# Side-chain changes in a minibinder against a Cohnella DinB family protein

The target was a DinB family protein from Cohnella.

Target sequence: MTDVISLRQQFEGWADYVRSLDSLPESDQLKAVAEGKWAVRDVIAHMWKWDIFFWEHAVRPLIEGTPLTYHSLDFNAFNENAKNECRPLFWSYLIEQTANTRDQIANAVRQFPESEYERTERDADGNPFSMKAYLEDFIHHDAHHRLQIESVLSGK

Starting binder: DDDDDDDDDDRRRRRRREDSRFAFRLLRRLLRVARRARDDGNDAARLEARFLSRALRGVLRRGALSIPMKIYIWDVLDDIEDDDDDDD

Predicted starting complex, target first:
């Protein structure tokens, strides 16, 4: 199995994980992952909004052969907006949108030629981007938040 | 002259990989040290976690890292740091 196939499988796994959370009681949905930190639902919203951002500004352009349109962001402001926009949403809707967005990206990534996964493009600020790096970085990011959520749900 | 462009791209790609490997090593160390500081109340571990956190913020500012990797580092730092530690 190539590194690319394994990366795609791990990337896809986030959607299945998110769907497994649909049945959480409201108290767990709202439980802070640590004192003074985000609730579980805020973590889900955070992941959903970043998936949308990278799809629109990097991944789809890379697949279509058009210029990358992302730029440097204020990460704190982006994350606060994600949480605020998603807090009024029903849990099952948030779960469904988060998981479906990841599946949609994963489907597009599967169609991208494996020989092109290491091809590196530059955004307007000169930051590098490739399909392989995107998958690697998001797998680590997914794993971080998955461990964070599982720790609080187990009572750690 | 066109060959020079290829050399620059290879150099930048190698630098990005080196910065990413360095950042991952610091992150893994930070996560281990922060867990010890939390679980054991270890003052030396708390001090090391603060040092590693500052080093990672330096990598965020100066490193040739992808934006998804910067998001990951940012999230880990935000999770570990107390509000009182924001005086950088």
């Amino acid at each position: 199995m190539t590194d690319v196939i394994s990366l795609r499988q791990q990337f896809e796994g986030w959607a299945d994980y998110v769907r497994s959370l649909d049945s959480l009681p409201e108290s767990d949905q709202l439980k802070a992952v640590a004192e003074g930190k985000w609730a579980v639902r805020d973590v889900i919203a955070h992941m959903w909004k970043w998936d949308i951002f990278f799809w629109e500004h990097a991944v789809r352009p890379l697949i279509e052969g058009t210029p990358l349109t992302y730029h440097s962001l204020d990460f704190n402001a982006f994350n606060e907006n994600a949480k605020n926009e998603c807090r009024p949403l029903f849990w099952s809707y948030l779960i469904e949108q988060t998981a479906n967005t990841r599946d949609q990206i994963a489907n597009a990534v599967r169609q991208f030629p494996e020989s092109e996964y290491e091809r590196t493009e530059r955004d307007a600020d000169g930051n590098p981007f490739s399909m392989k790096a995107y998958l690697e970085d998001f797998i680590h990011h997914d794993a971080h938040h998955r461990l964070q959520i599982e720790s609080v749900l187990s009572g750690k | 002259d066109d060959d020079d462009d290829d050399d620059d791209d290879d150099r930048r790609r190698r630098r990005r990989r080196e910065d990413s490997r360095f950042a991952f090593r610091l992150l893994r160390r930070l996560l281990r040290v922060a867990r010890r500081a939390r679980d054991d109340g270890n003052d030396a571990a708390r001090l090391e976690a603060r040092f590693l956190s500052r080093a990672l913020r330096g990598v965020l500012r100066r490193g040739a890292l992808s934006i998804p990797m910067k998001i990951y580092i940012w999230d880990v730092l935000d999770d570990i740091e107390d509000d009182d530690d924001d005086d950088d």

All structures and binding outcomes here are computed predictions, with no measurements behind them.

## Round 1: I67L, I71V and D79A

Together, I67L, I71V and D79A moved predicted binding essentially nowhere. The changes reshaped two aliphatic side chains and removed a charge, all in the binder's third helix. Neither the variant nor the starting design could be placed reliably on the target, so no contacts could be compared. The starting design remained the baseline.

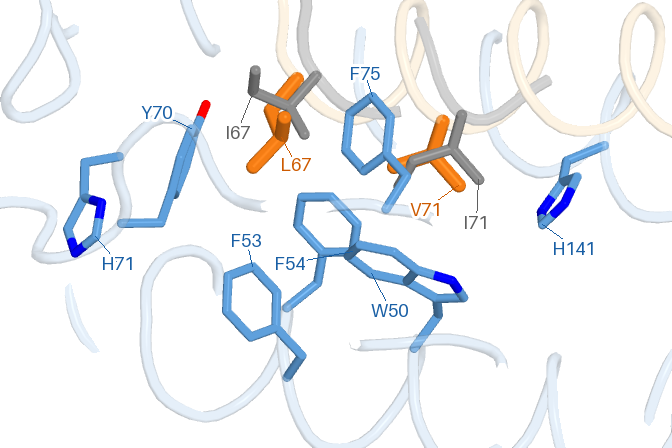
Binder changes I67L and I71V near target Trp50, Phe54 and Phe75, with old side chains gray, new ones orange and target residues blue. Only one of the repeated predictions is pictured each time, with dashes for its possible hydrogen bonds; the text follows the consensus of the predictions, so the two can differ.

## Round 2: R12K

For R12K, the computed verdict was an equivalent binder. Lysine preserved the positive charge at this position in the first helix, and the binding geometry remained uncertain. The change was set aside.

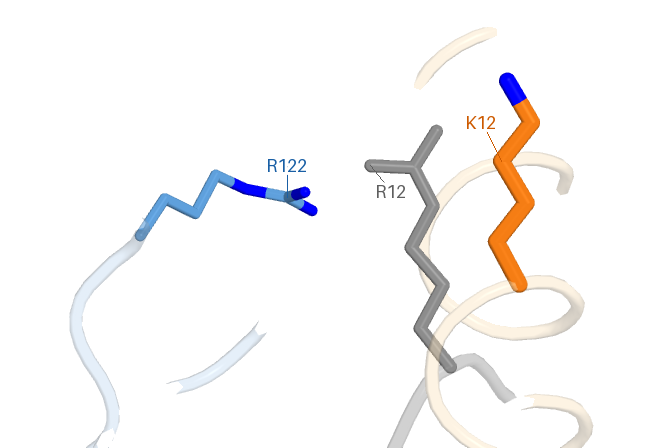
Binder change R12K beside target Arg122.

## Round 3: W74H

The W74H variant's affinity was estimated to be higher than the baseline's, and a well-defined complex emerged. His74, in the binder's third helix, lay against target Phe75 and hydrogen-bonded to target Asn76. The smaller, more polar imidazole probably suited a site offering an aromatic ring beside an amide. This variant became the baseline.

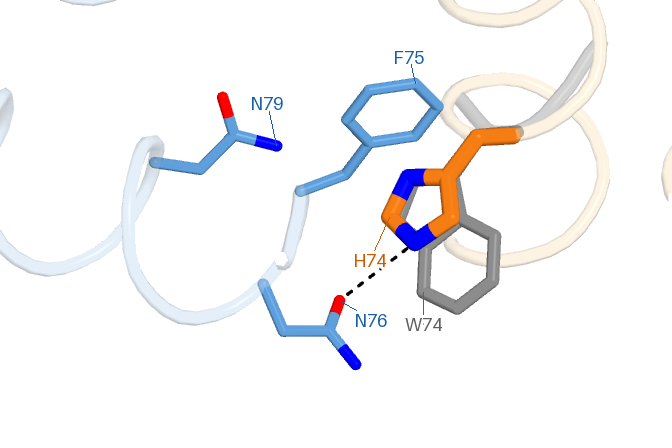
Binder change W74H with target Phe75, Asn76 and Asn79.

## Round 4: F24Y

With F24Y, predicted affinity rose above the baseline. Phe24, in the binder's first helix, had rested against target His140. Tyrosine kept that contact and added hydrogen bonds to target Asp137 and His140, while binder Ile67 gained contact with target Phe75. The hydroxyl apparently exploited polar partners that phenylalanine could not use. The change was carried forward.

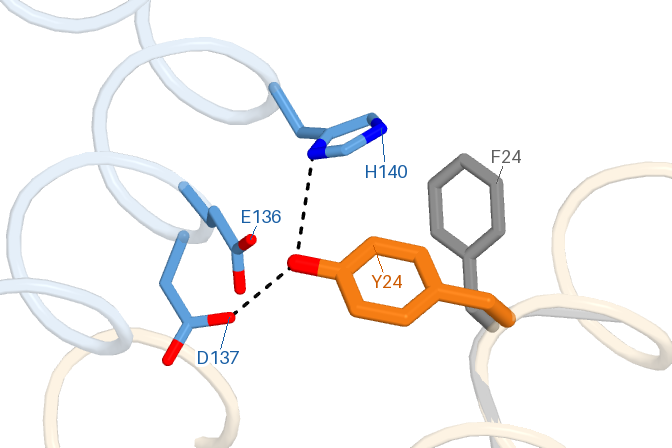
Binder change F24Y with target Glu136, Asp137 and His140.

## Round 5: L65Q

The L65Q variant seemed, in the model, to bind less strongly than the baseline. Leucine and glutamine at this binder loop position both merely grazed target Asn127 and Pro128, but binder Tyr24 lost its hydrogen bond to target His140. A polar side chain may have unsettled the loop that leads into the third helix. Leucine was retained.

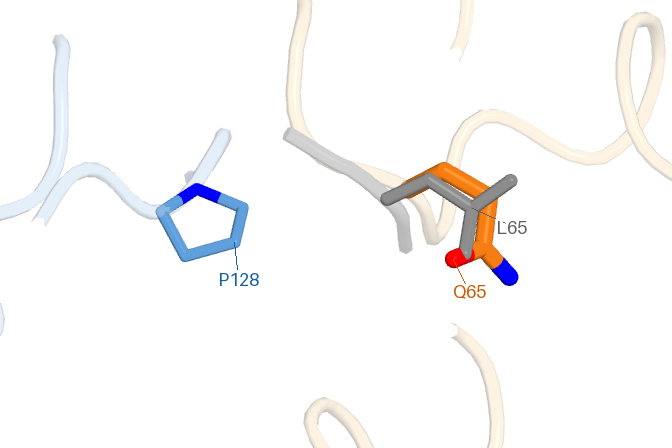
Binder change L65Q near target Pro128.

## Round 6: L60V, P68A and D78E

Combining L60V, P68A and D78E left expected binding about where it was. Position 60, in the binder's second helix, had no persistent target contact either way. In the third helix, Ala68 met target Phe54, Asp137 and Phe138 as proline had, and Glu78 kept a backbone hydrogen bond to target Lys37. Binder Ile67 lost contact with target Asn127. The preserved contacts may explain the tolerance, and the baseline stood.

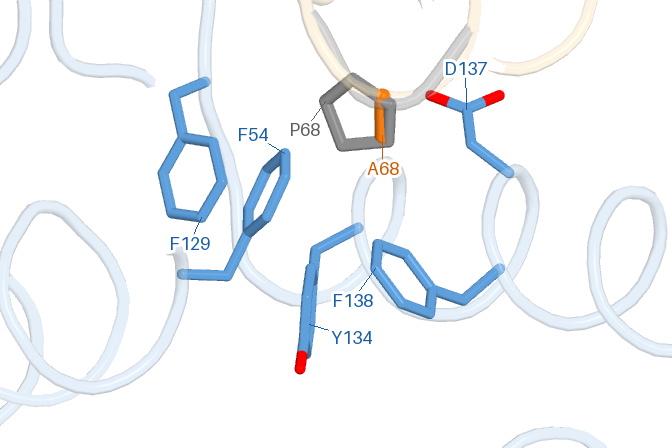
Binder change P68A among target Phe54, Phe129, Asp137 and Phe138.

## Round 7: L65D

For L65D, the predicted verdict was a severely impaired binder. Where binder Leu65 had brushed target Asn127 and Pro128, aspartate left the complex without a dependable geometry. So slight a contact could hardly explain the loss, suggesting that the short, charged side chain disturbed the loop itself. The change was discarded.

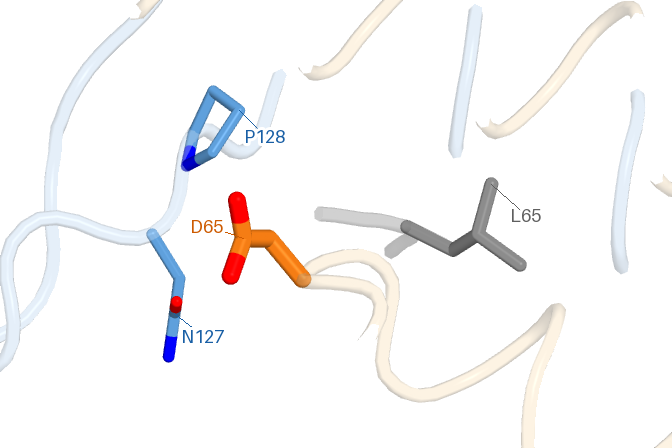
Binder change L65D near target Asn127 and Pro128.

## Round 8: R28V

The R28V variant's affinity was estimated to be lower than the baseline's. Neither residue at this position in the binder's first helix touched the target consistently, although binder Met69 lost contact with target Asp137. Valine, being β-branched, favors helices less than arginine does, so the effect may have been structural. Arginine stayed.

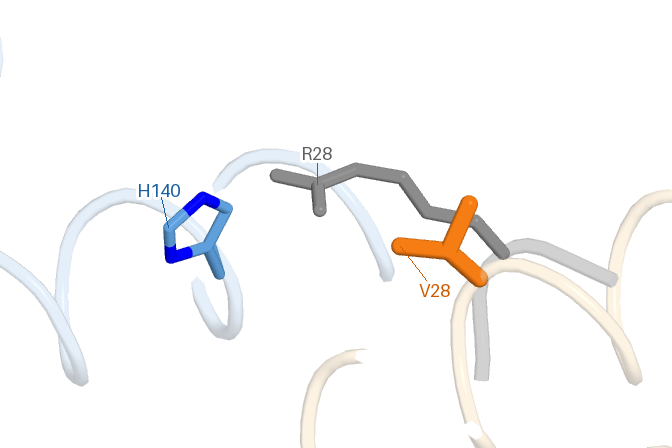
Binder change R28V with target His140.

## Round 9: D79N

With D79N, computed affinity fell far below the baseline. Asp79, in the binder's third helix, had hydrogen-bonded to target His144 and Gln148, whereas the asparagine variant could not be positioned reliably. The amide removed a charge and replaced an acceptor with a donor, which may have mismatched these partners. The change was not kept.

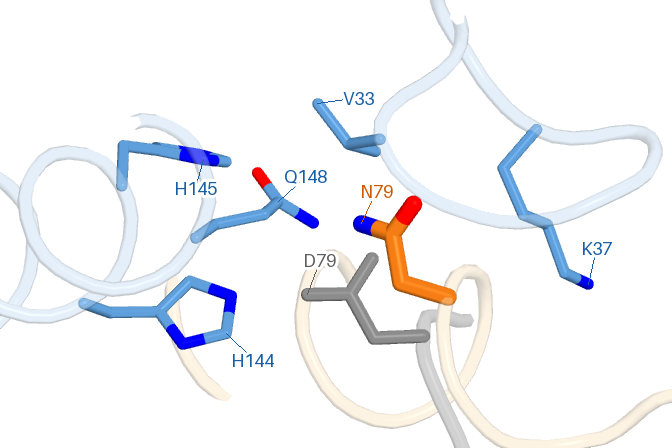
Binder change D79N with target Lys37, His144, His145 and Gln148.

## Round 10: I71L

The I71L variant appeared, by prediction, to bind more strongly than the baseline. Ile71, in the binder's third helix, had sat against target Trp50, Phe54 and Phe75. Leucine kept Trp50 and Phe75 but exchanged Phe54 for His141, and binder Ile67 lost contact with target Asn127. Branching farther from the backbone probably fitted this aromatic pocket better. The variant became the baseline.

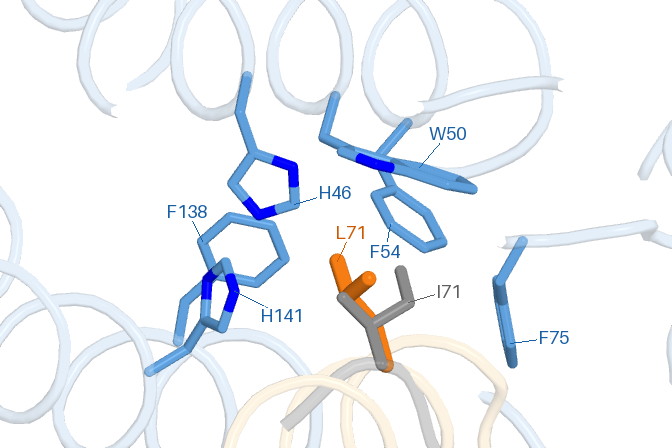
Binder change I71L among target Trp50, Phe54, Phe75 and His141.

## Round 11: M69L

M69L pushed predicted binding upward. Methionine and leucine at this position in the third helix both lay against target Asp137. Elsewhere, binder Asp79 gained a hydrogen bond to target His144, while binder Tyr24 lost its bond to target His140. This exchange did not clearly explain the gain, though the less flexible leucine may have steadied the helix. The change was adopted.

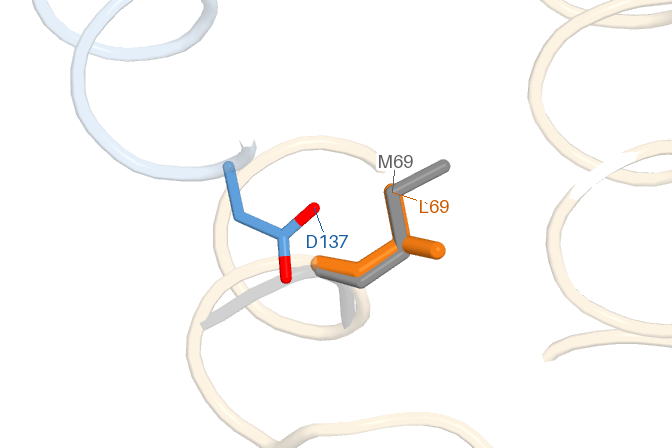
Binder change M69L beside target Asp137.

## Round 12: I67F

For I67F, the modelled verdict was a binder on a par with the baseline. Ile67, in the binder's third helix, had contacted target Phe54, Tyr70 and Phe75, and phenylalanine also reached Trp50, Phe53 and Leu73. Binder Asp79 gained a backbone hydrogen bond to target Lys37, but binder Asp75 lost its close fit against target His141. The wider hydrophobic contact may have been offset by this shift farther along the helix. Isoleucine stayed.

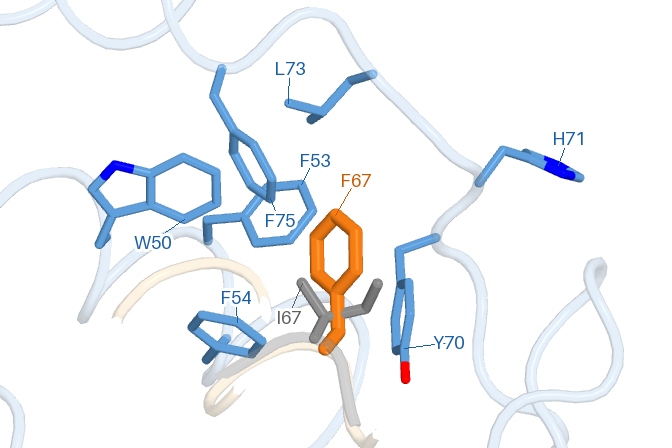
Binder change I67F among target Trp50, Phe53, Phe54, Tyr70, Leu73 and Phe75.

## Round 13: L65E

The L65E variant's affinity was estimated to be far lower than the baseline's. Glutamate skimmed target Asn127 and Pro128 just as leucine had. However, binder Arg16 lost contact with target Pro128, and binder Leu69 traded its packing against target Asp137 for a backbone hydrogen bond. As with aspartate, an acidic loop residue cost more than glutamine had, perhaps by displacing its neighbors. The baseline was unchanged.

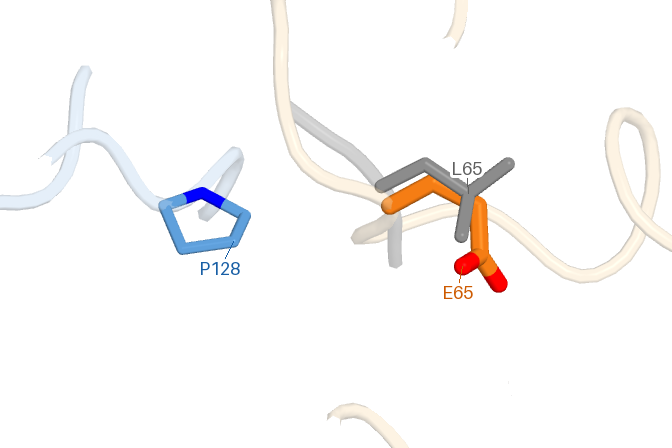
Binder change L65E near target Pro128.

## Round 14: L65G, H74Y and D75I

With L65G, H74Y and D75I together, predicted affinity dropped far below the baseline. Binder Gly65 only grazed target Pro128, and binder Tyr74 kept the contact with target Phe75 but lacked histidine's hydrogen bond to Asn76. Binder Asp75, in the third helix, had hydrogen-bonded to target His46, His141 and His145, whereas isoleucine made only nonpolar contact with Trp38, His46 and His141. Binder Arg16 and Leu69 showed the same contact changes as in the preceding round.

Depriving the histidines of a carboxylate was a plausible cost, but no single change could be blamed. All were discarded.

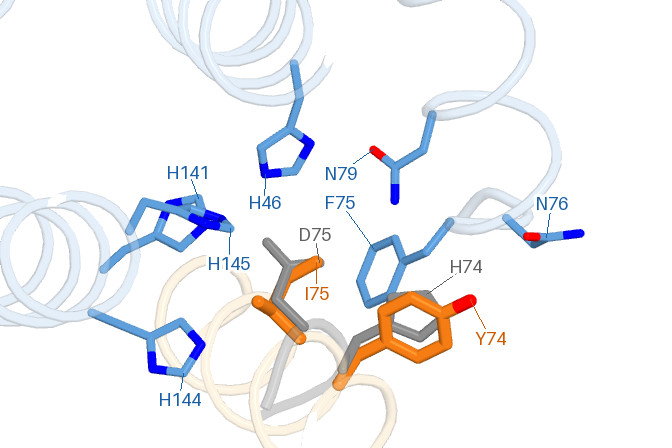
Binder changes D75I and H74Y with target His46, Phe75, Asn76, His141 and His145.

## Round 15: L69F

The L69F variant seemed, in the calculation, to bind much less strongly than the baseline. Binder Leu69 had rested against target Asp137, but phenylalanine left the binder's placement unresolved. Since methionine and leucine had both been accommodated, the broad, rigid ring was probably too bulky. Leucine was kept.

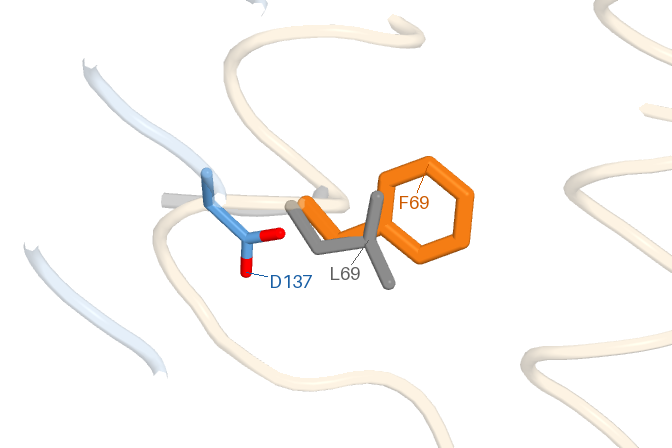
Binder change L69F beside target Asp137.

## Round 16: R16E, I67L and D79A

Together, R16E, I67L and D79A moved expected binding upward. Arg16, in the binder's first helix, had placed a positive charge near target Arg122. Glutamate formed a salt bridge there and kept the contact with target Pro128. Binder Leu67 added target Phe53 and Leu73 to isoleucine's partners, Phe54, Tyr70 and Phe75. Binder Ala79 gave up the hydrogen bonds to target His144 and Gln148, only brushing these residues and Lys37. Binder Arg12 came to rest against target Arg122, and binder Leu69 lost contact with target Asp137.

Charge complementarity and wider hydrophobic contact were both plausible contributors, but neither was isolated. Alanine's presence showed that aspartate at position 79 was dispensable in this combination, despite the result with asparagine. I67L and D79A had also appeared in the first round, when there was no settled interface to refine. The whole set entered the baseline.

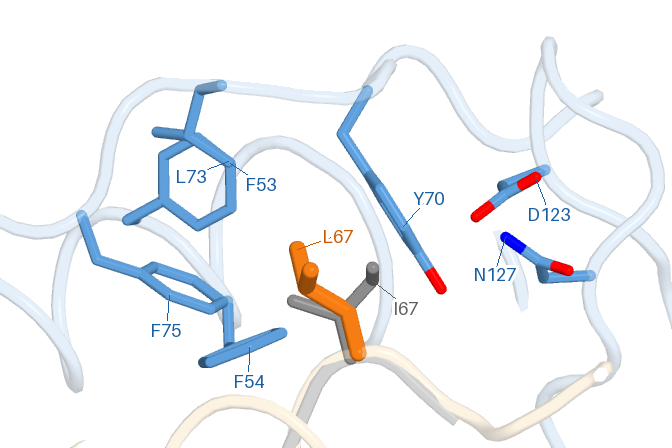
Binder change I67L among target Phe53, Phe54, Tyr70, Leu73 and Phe75.

## Round 17: K70P

For K70P, the predicted verdict was a greatly weakened binder. Binder Lys70 had lain against target Phe75, whereas the proline variant had no reliable placement. Proline lacks both lysine's long side chain and a backbone amide hydrogen, so it may have removed that contact and distorted the third helix. The change was rejected.

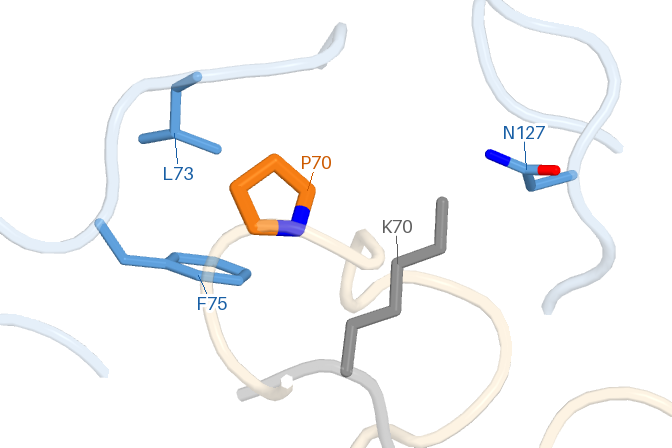
Binder change K70P, with the variant laid onto the earlier design's pose, near target Leu73, Phe75 and Asn127.

## The final design

The best design was the baseline from round 16, carrying R16E, F24Y, I67L, M69L, I71L, W74H and D79A. It was predicted to bind far better than the starting design, with a well-defined interface.

Final binder: DDDDDDDDDDRRRRREREDSRFAYRLLRRLLRVARRARDDGNDAARLEARFLSRALRGVLRRGALSLPLKLYIHDVLDAIEDDDDDDD

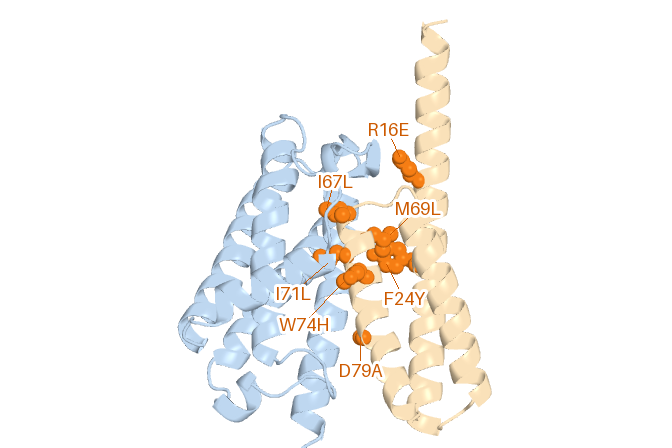
The whole final complex, with the target pale blue, the binder pale orange and side chains that differ from the start shown as orange spheres.

## What the target wants from a binder

The predictions favored a third helix that presented nonpolar side chains to the target's aromatic patch of Trp50, Phe53, Phe54, Tyr70 and Phe75. Leucine suited binder position 71 and served at 67, where phenylalanine had brought no gain over isoleucine. Binder Pro68 and Lys70 extended this surface, while binder Tyr72 and Val76 lay against target His144.

Around that patch, the favored designs supplied matched polar groups: binder His74 for target Asn76, binder Asp75 for target His46, His141 and His145, and binder Tyr24 and Ser66 for target Asp137. The backbone of binder Asp78 bonded to target Lys37. An acid at binder position 16 complemented target Arg122, although it was tried only alongside other changes.

The predictions also favored leucine at binder positions 65 and 69 and arginine at 28, despite their slight or absent target contacts in the modelled complexes. They disfavored polar and especially acidic residues at 65, phenylalanine at 69, valine at 28, asparagine at 79 and proline at 70.